# Side-chain replacements in an antibody Fv against translation initiation factor 1A

An aspartate flanked by a tryptophan and a phenylalanine marks one loop of the target, translation initiation factor 1A from an archaeon of the TACK group. Nearby lie an acidic helical turn and hydrophobic strand residues. Every structure and binding effect described here comes from computation, not experiment.

Target sequence: MAKKRRKGGGEEAKKEVPLPSQEEGTILCVVVRVLGADHLLIRCQDGVERKARIPGSLRRRMWMREGDIVLAAPWDFRPERADVIYRYSKDEVRRLAEKGIVPRELIELSEEFM

Starting Fv: VH: QVQLVQSGAEVKKPGSSVKVSCKASGGTFQLFLISWVRQAPGQGLEWMGWIRIMVDITNYAQKFQGRVIITADESSNTAYMELNSLKSEDTAVYYCAKLTAFYSDSNSSLIPRIPAIWGQGTMVTVSS VL: DIVLTQTPLSLPVSLGDQASISCRSSQSLPDDLEGLGRHWYLQKPGQSPKLLIYKVSNRASGVPDRFSGSGSGTDFTLKISRVEAEDLGVYFCSQRVDESEITFGAGTKLELK

Modelled complex:
């Protein structure tokens, strides 16, 4: 099972990428180190480094690599921890960066791994 | 503005199942964390479980483990709670609620999510 | 399991009275996260619960300043400085202690004498 998630066809395949949202408690981060099969070290746009869990629905995507930009949800009671909820493709990062949504600091950090 | 609208009241027999829907409007549904809470007549509120929709992560209260199934359909912006093997004690109003972070992130502080936006409730009556 | 004990369960008042509702948790919270999971809801007759106070002492949007919350350790309290007719209903305290469970108190019915 190499696949990820549900995939829509036709118009549904053009869903907008998720954006960071204060109401939903989500934030952009860069993967700075892979910590085994289901955990990452991430550096987030608020300057905080976190140990992040890769949820089971994403676990088959062991392709999380250093430099990837992810959307994460920090834990409410252990804020140094987070769940990864989305990984952006290179094309998605480029489009978000053109819109000013991805902070330049994260782009620069991501590029250090390229 | 996020709003949650639930399906209508249901009358069920013991041993059957019920599936309550919760349709969202506004916001970005796939990012939502939806909790289900019930209230028996004249009683308090009882948490049943939640779902983080984007990654399909569920957690269930121990009391309901094995009987409750919480799901979501992103194409219809609808979350569901299914409760199986119904008993008369399951007679209650069932609510969906979206968790929301309240403090604005002006200081990049973590803002714990809180059940803040509630559906109107769905009465489920289990009787012989 | 965490138990929240609300006191009193019924609170008869006259309009204009001060009201005080207490909630006691069966478990203490970690020091640095104390209060993050402690909230109050108001449920008016025939309505769903509405968030009133979050994180012990913060008023939700649109909540009048006659409502205040406080607490430390295992105890937290909701106060209404002058009860108005629109304040009648059932008040629930709530606590989260981790990423999963949410616990509610049994409720306090605020009603006219």
């Amino acid at each position: 099972m190499a696949k990820k998630r549900r995939k829509g066809g036709g118009e549904e395949a053009k869903k907008e990428v998720p954006l960071p949202s204060q109401e939903e408690g989500t934030i952009l981060c860069v993967v700075v180190r892979v910590l085994g099969a289901d955990h990452l070290l991430i550096r987030c746009q608020d300057g905080v480094e976190r140990k992040a869990r890769i949820p089971g629905s994403l676990r088959r995507r062991m392709w999380m690599r250093e430099g990837d930009i992810v959307l994460a949800a920090p834990w409410d009671f252990r804020p140094e921890r987070a769940d990864v909820i989305y990984r952006y493709s290179k094309d998605e990062v480029r489009r978000l960066a053109e819109k000013g949504i991805v902070p330049r600091e994260l782009i620069e950090l991501s590029e250090e791994f390229m | 503005q996020v709003q949650l609208v639930q399906s209508g009241a249901e009358v069920k027999k013991p041993g059957s199942s019920v599936k309550v829907s919760c349709k969202a409007s506004g916001g970005t549904f796939q990012l939502f964390l939806i909790s289900w809470v019930r209230q028996a007549p004249g009683q308090g509120l009882e948490w049943m479980g939640w779902i983080r929709i984007m990654v399909d992560i569920t957690n269930y209260a121990q009391k309901f483990q094995g009987r409750v199934i919480i799901t979501a359909d992103e194409s219809s912006n609808t979350a569901y709670m299914e409760l199986n093997s119904l008993k008369s004690e399951d007679t209650a109003v069932y609510y969906c609620a979206k968790l929301t972070a309240f403090y604005s992130d002006s200081n990049s502080s973590l803002i714990p999510r809180i059940p803040a936006i509630w559906g109107q409730g769905t009465m489920v009556t289990v009787s012989s | 399991d965490i138990v929240l004990t609300q006191t009193p369960l019924s609170l008869p008042v006259s309009l204009g009275d001060q009201a005080s509702i207490s909630c006691r948790s069966s478990q203490s919270l970690p020091d640095d996260l104390e209060g993050l999971g402690r909230h109050w809801y108001l449920q008016k007759p025939g309505q769903s619960p509405k968030l009133l106070i979050y994180k012990v002492s913060n008023r939700a949007s649109g909540v009048p300043d006659r409502f205040s919350g406080s607490g430390s350790g295992t105890d937290f309290t909701l106060k209404i400085s002058r009860v108005e007719a629109e304040d009648l209903g059932v008040y629930f305290c709530s606590q989260r202690v981790d990423e999963s469970e949410i616990t509610f108190g049994a409720g306090t019915k605020l009603e006219l004498k």

The prefixes H: and L: mark the binder's heavy and light chains, each numbered sequentially, and unprefixed residues belong to the target. Initially, CDR-H3 and CDR-L3 meet at Asp76, CDR-H3 also reaches Glu23 and Glu24, and CDR-H2 covers Pro55 and Ile85. Each variant is made from, and compared with, the best design so far, called the incumbent.

## H:Lys98 to Ile

Replacing H:Lys98 with Ile in CDR-H3 makes the modelled interaction much weaker. The lysine forms a salt bridge with Glu24, whereas the variant has no reliable binding pose. Isoleucine cannot pair with a carboxylate, so the acidic turn probably loses a needed partner.

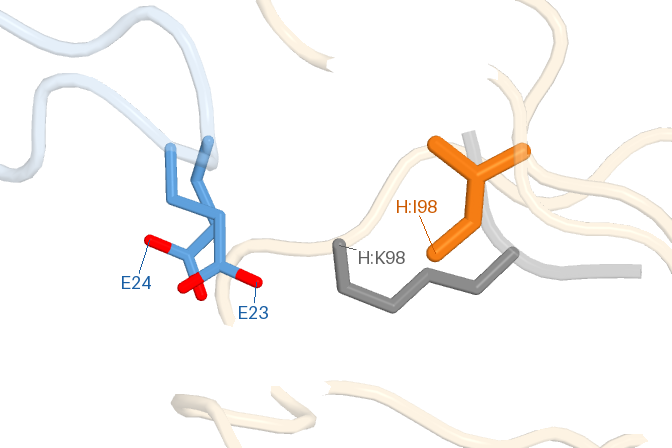
H:Lys98 to Ile near Glu23 and Glu24, with the old side chain gray, the new one orange and target residues blue. The close-ups each come from a single predicted structure, whose polar contacts are dashed; the text follows the consensus of the predictions, so the two can differ.

## H:Arg113 to Gly and L:Leu33 to Met

With H:Arg113 to Gly and L:Leu33 to Met together, the modelled interaction weakens sharply. In the incumbent, the CDR-H3 arginine forms a salt bridge with Asp76 and hydrogen-bonds to the Pro74 backbone, while the CDR-L1 leucine rests against Phe77. The variant cannot be placed with confidence, and this pair alone does not separate the two effects.

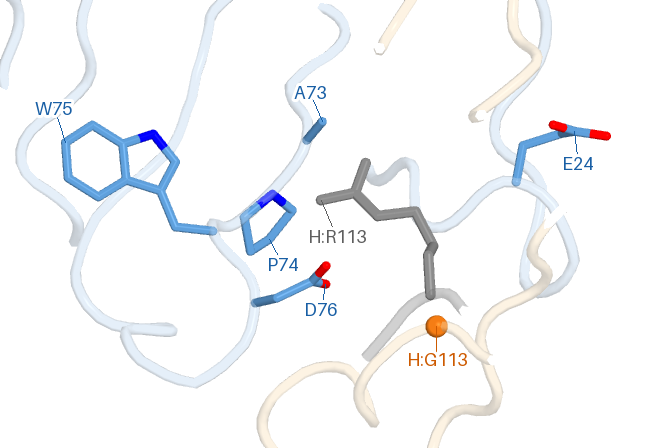
H:Arg113 to Gly, with Glu24, Pro74 and Asp76.

## H:Arg113 to Gly

H:Arg113 to Gly alone also gives a much weaker modelled interaction. Again no dependable pose emerges, so this replacement suffices to account for the preceding result. Glycine removes the charge and the side-chain hydrogen-bond donors, and its flexibility may loosen the backbone that bonds to Asp76.

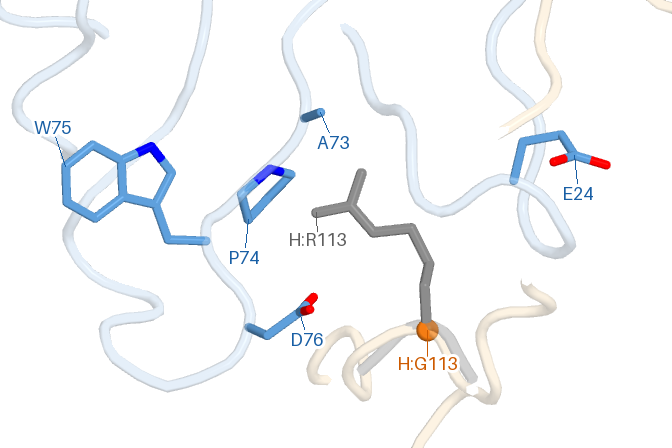
H:Arg113 to Gly beside the target stretch from Ala73 to Asp76.

## H:Leu99 to Asn

The modelled interaction gets weaker when H:Leu99 in CDR-H3 becomes Asn. Leucine only grazes Glu23 and Glu24, and asparagine makes no stable contact. Elsewhere, L:Leu36 gains packing on Asp76, but that residue loses its salt bridge with H:Arg113 and its packing with H:Pro112, and H:Ala101 stops packing on Glu23. The leucine may therefore support the loop's shape.

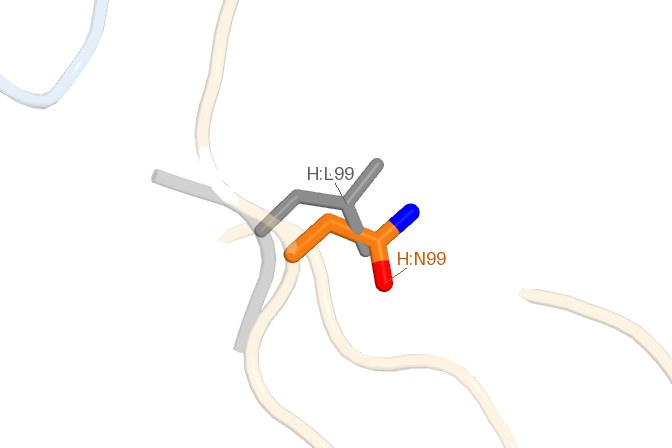
H:Leu99 to Asn, with no target residue close enough to draw.

## L:Arg96 to Trp

Changing L:Arg96 to Trp in CDR-L3 greatly weakens the modelled interaction. Arginine pairs with Asp76 and lies against Phe77, but with tryptophan the pose is uncertain. The rigid indole may be too bulky for this spot.

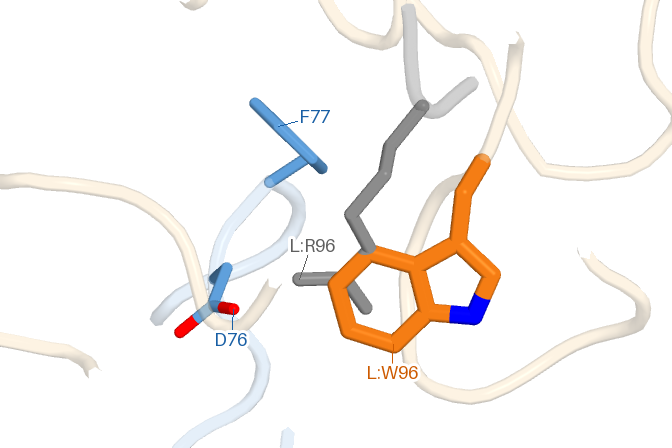
L:Arg96 to Trp, with Asp76 and Phe77.

## L:Arg96 to Gly

L:Arg96 to Gly likewise leaves the modelled interaction far weaker. No trustworthy pose remains in which to examine Asp76 and Phe77. Having no side chain, glycine may leave a gap or make CDR-L3 too mobile.

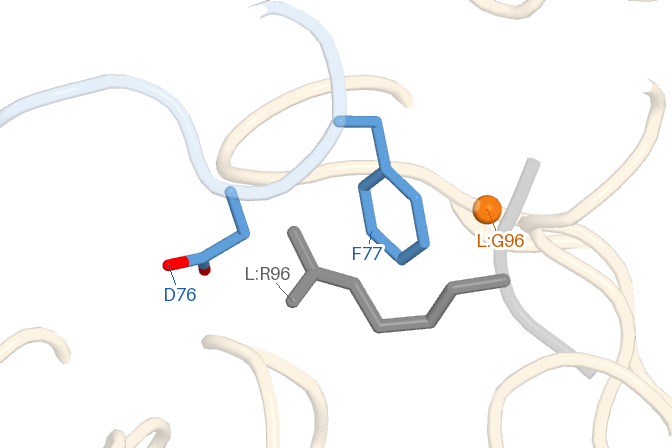
L:Arg96 to Gly next to Asp76 and Phe77.

## H:Val55 to Tyr and L:Arg96 to Phe

Combining H:Val55 to Tyr with L:Arg96 to Phe produces a much weaker modelled interaction. The CDR-H2 valine sits against Pro55 and Ile85, with its backbone hydrogen-bonded to Ser57, and the arginine engages Asp76 and Phe77. The variant has no well-defined pose. Either aromatic ring could crowd its site, but neither is tested alone.

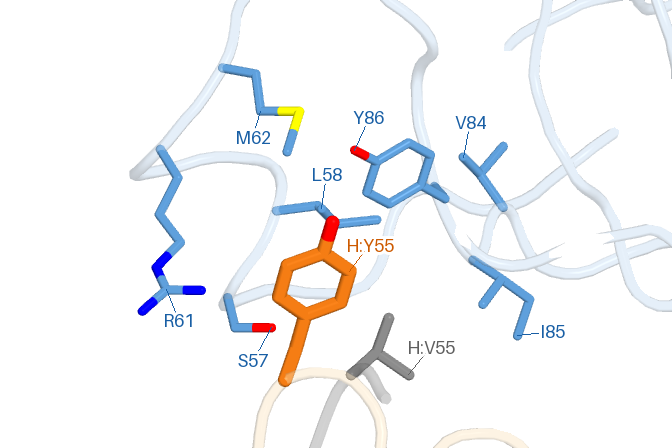
H:Val55 to Tyr, with Ser57, Leu58, Ile85 and Tyr86.

## H:Ile53 to Val and H:Ser104 to Ile

After H:Ile53 to Val in CDR-H2 and H:Ser104 to Ile in CDR-H3, the modelled interaction is essentially unchanged. Neither position touches the target consistently before or after, which fits the neutral result. The starting design remains the incumbent.

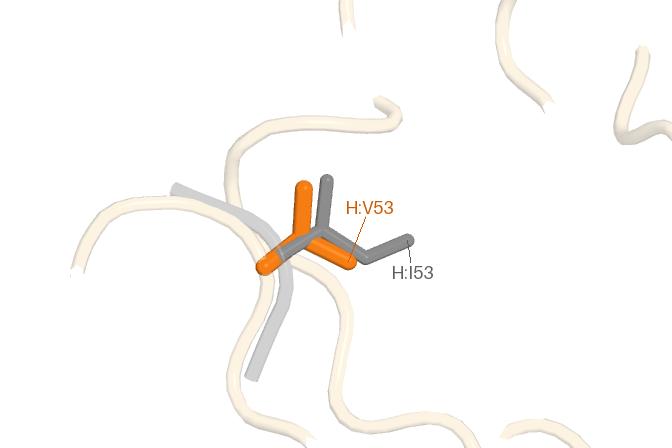
H:Ile53 to Val, with no target residue within drawing range.

## H:Leu31 to Phe

H:Leu31 to Phe in CDR-H1 weakens the modelled interaction. The ring keeps leucine's contacts with Pro18 and Glu24 and extends to Leu71 and Ile85. However, H:Met54 leaves Pro18, and H:Arg113 loses its hydrogen bond to the Pro74 backbone. The added bulk appears to gain contact at the expense of other residues.

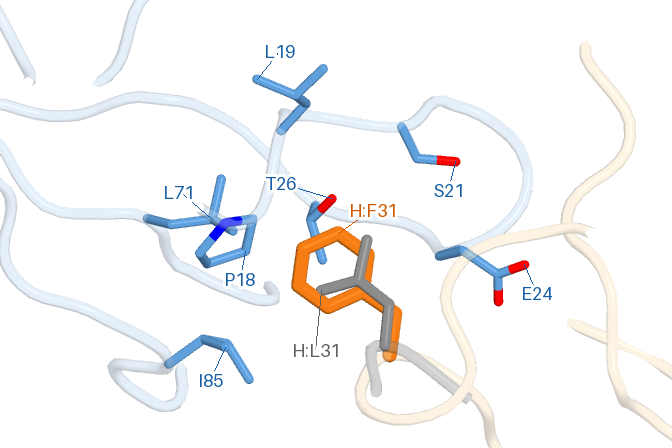
H:Leu31 to Phe, with Pro18, Glu24, Leu71 and Ile85.

## H:Leu31 to Phe and H:Ile111 to Trp

Pairing H:Leu31 to Phe with H:Ile111 to Trp also makes the modelled interaction weaker. Phenylalanine now adds Leu19 and Leu71 to the leucine's contacts. In CDR-H3, tryptophan packs against Ile27 and Pro74, where isoleucine only brushed Asp76. H:Met54 again loses Pro18, suggesting the same crowding, and the tryptophan does not rescue the design.

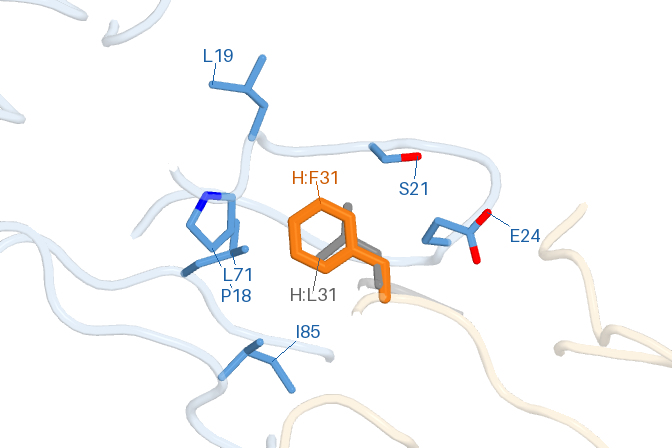
H:Leu31 to Phe, with Pro18, Leu19, Glu24 and Leu71.

## L:Arg96 to Val

With L:Arg96 to Val, the modelled interaction gets stronger, and this variant becomes the incumbent. The salt bridge disappears, and valine only skims Asp76 and Phe77. Around it, L:Asp32 gains packing on Phe77 and L:Ser100 hydrogen-bonds to Asp76. Meanwhile, L:Glu99 gives up Trp75 and its bond to the Asp76 backbone, and H:Ala101 loses packing on Glu23.

Positive charge is thus dispensable here. Given the tryptophan and glycine results, a compact branched side chain may support the loop while leaving its neighbours room to rearrange.

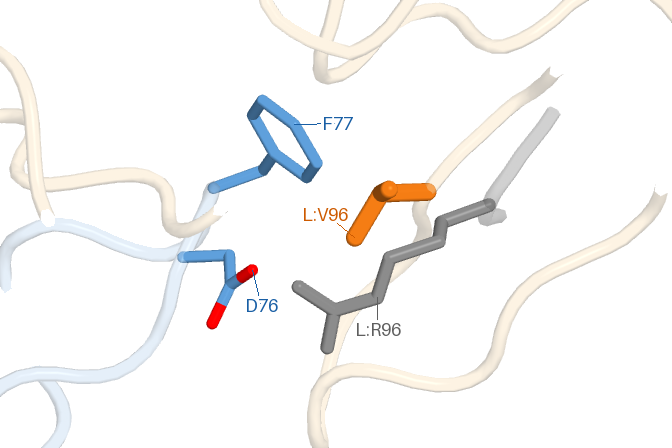
L:Arg96 to Val beside Asp76 and Phe77.

## H:Leu33 to Gly

Replacing H:Leu33 with Gly in CDR-H1 makes the modelled interaction far weaker. The leucine has only marginal contact with Glu24, yet without it the pose becomes unreliable. Target contacts do not explain this, and a structural role within the Fv is plausible.

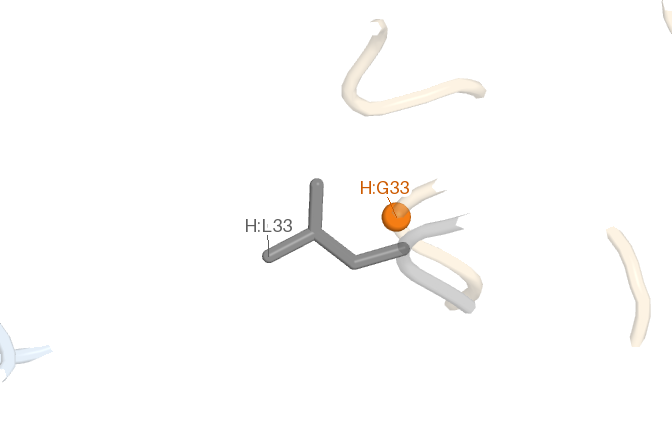
H:Leu33 to Gly, with no target residue near enough to show.

## H:Arg52 to Phe

A much weaker modelled interaction follows H:Arg52 to Phe in CDR-H2. In the incumbent, arginine lightly touches Ala73, Asp83 and Ile85, and the variant has no credible pose. Such light contacts explain little, although the ring may fit poorly or miss a longer-range attraction to Asp83.

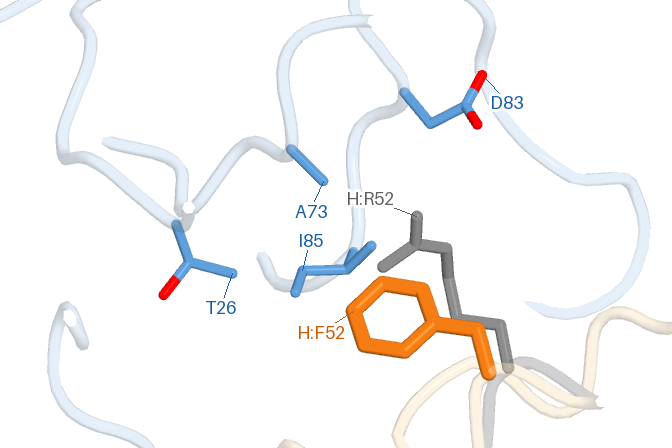
H:Arg52 to Phe, with the variant laid onto the earlier design's pose near Ala73, Asp83 and Ile85.

## H:Thr58 to His and L:Asp98 to Lys

Together, H:Thr58 to His and L:Asp98 to Lys strengthen the modelled interaction, and both pass into the incumbent. The CDR-H2 position has no lasting target contact with either side chain. In CDR-L3, aspartate's salt bridge with Arg78 gives way to lysine's faint contact with Asp76 and Phe77. Positive charge near Asp76 may help, but the contacts do not account for the gain, and neither replacement is isolated.

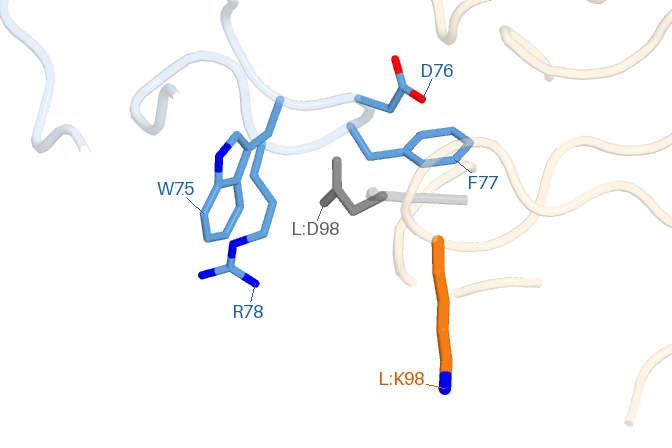
L:Asp98 to Lys, with Asp76, Phe77 and Arg78.

## H:Arg113 to Lys

The modelled interaction becomes weaker with H:Arg113 to Lys. Lysine keeps the salt bridge and the hydrogen bonds to Pro74 and Asp76. It loses the bonds that the incumbent's arginine makes to the backbone of Glu24 and Gly25, and H:Val55 loses Leu58. Charge alone seems insufficient, probably because the broader guanidinium group can bridge separate target segments.

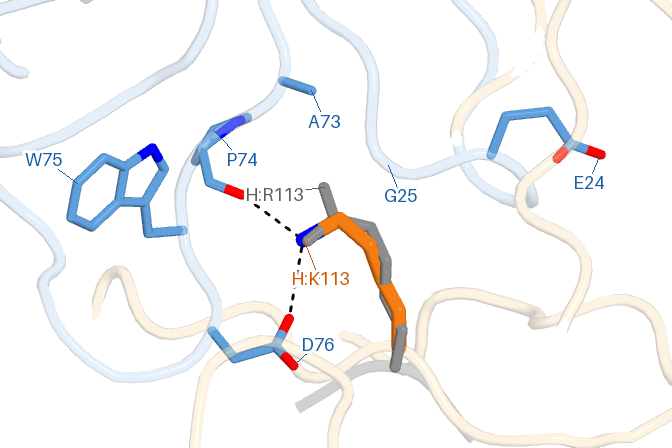
H:Arg113 to Lys, with Glu24, Gly25, Pro74 and Asp76.

## H:Met54 to Ile and H:Pro112 to Thr

H:Met54 to Ile combined with H:Pro112 to Thr yields a stronger modelled interaction, and both are retained. In CDR-H2, isoleucine keeps methionine's contacts with Pro18 and Ile85 and adds Tyr86, although H:Val55 loses Leu58. In CDR-H3, threonine lies against Asp76 and Phe77, as proline did. A better hydrophobic fit or a less constrained loop could contribute, but the two cannot be separated.

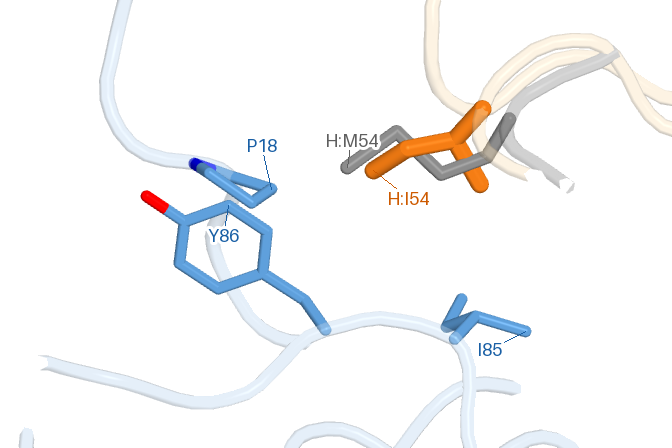
H:Met54 to Ile, with Pro18, Ile85 and Tyr86.

## The resulting design

This last variant is the best overall, with a confidently predicted interface and a much stronger modelled interaction than the starting Fv. It carries H:Met54 to Ile, H:Thr58 to His, H:Pro112 to Thr, L:Arg96 to Val and L:Asp98 to Lys.

Final Fv: VH: QVQLVQSGAEVKKPGSSVKVSCKASGGTFQLFLISWVRQAPGQGLEWMGWIRIIVDIHNYAQKFQGRVIITADESSNTAYMELNSLKSEDTAVYYCAKLTAFYSDSNSSLITRIPAIWGQGTMVTVSS VL: DIVLTQTPLSLPVSLGDQASISCRSSQSLPDDLEGLGRHWYLQKPGQSPKLLIYKVSNRASGVPDRFSGSGSGTDFTLKISRVEAEDLGVYFCSQVVKESEITFGAGTKLELK

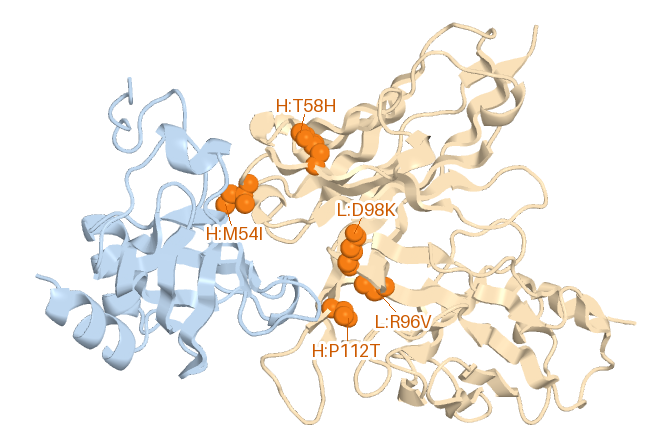
The whole final complex, with the target pale blue, the binder pale orange and side chains that differ from the start as orange spheres.

## What the target wants from a binder

The predictions favor two positively charged anchors in CDR-H3. H:Lys98 pairs with Glu23 and Glu24, while H:Arg113 pairs with Asp76 and bonds to the backbone of Glu24, Gly25 and Pro74. The second site prefers arginine even to lysine.

Around these anchors, the models favor moderately sized aliphatic side chains: H:Leu31 on Pro18, H:Ile54 and H:Val55 over the Ile85 patch, and L:Val96 against Phe77. Hydrogen bonds complete the edges, including H:Ala101 to the Glu23 backbone, H:Ile111 to the Phe77 backbone and L:Ser100 to Asp76.

The predictions argue against removing either anchor, placing phenylalanine at H:31 or H:52, or using tryptophan or glycine at L:96. They also favor keeping H:Leu33 and H:Leu99, which hardly touch the target but may hold the binding loops in shape.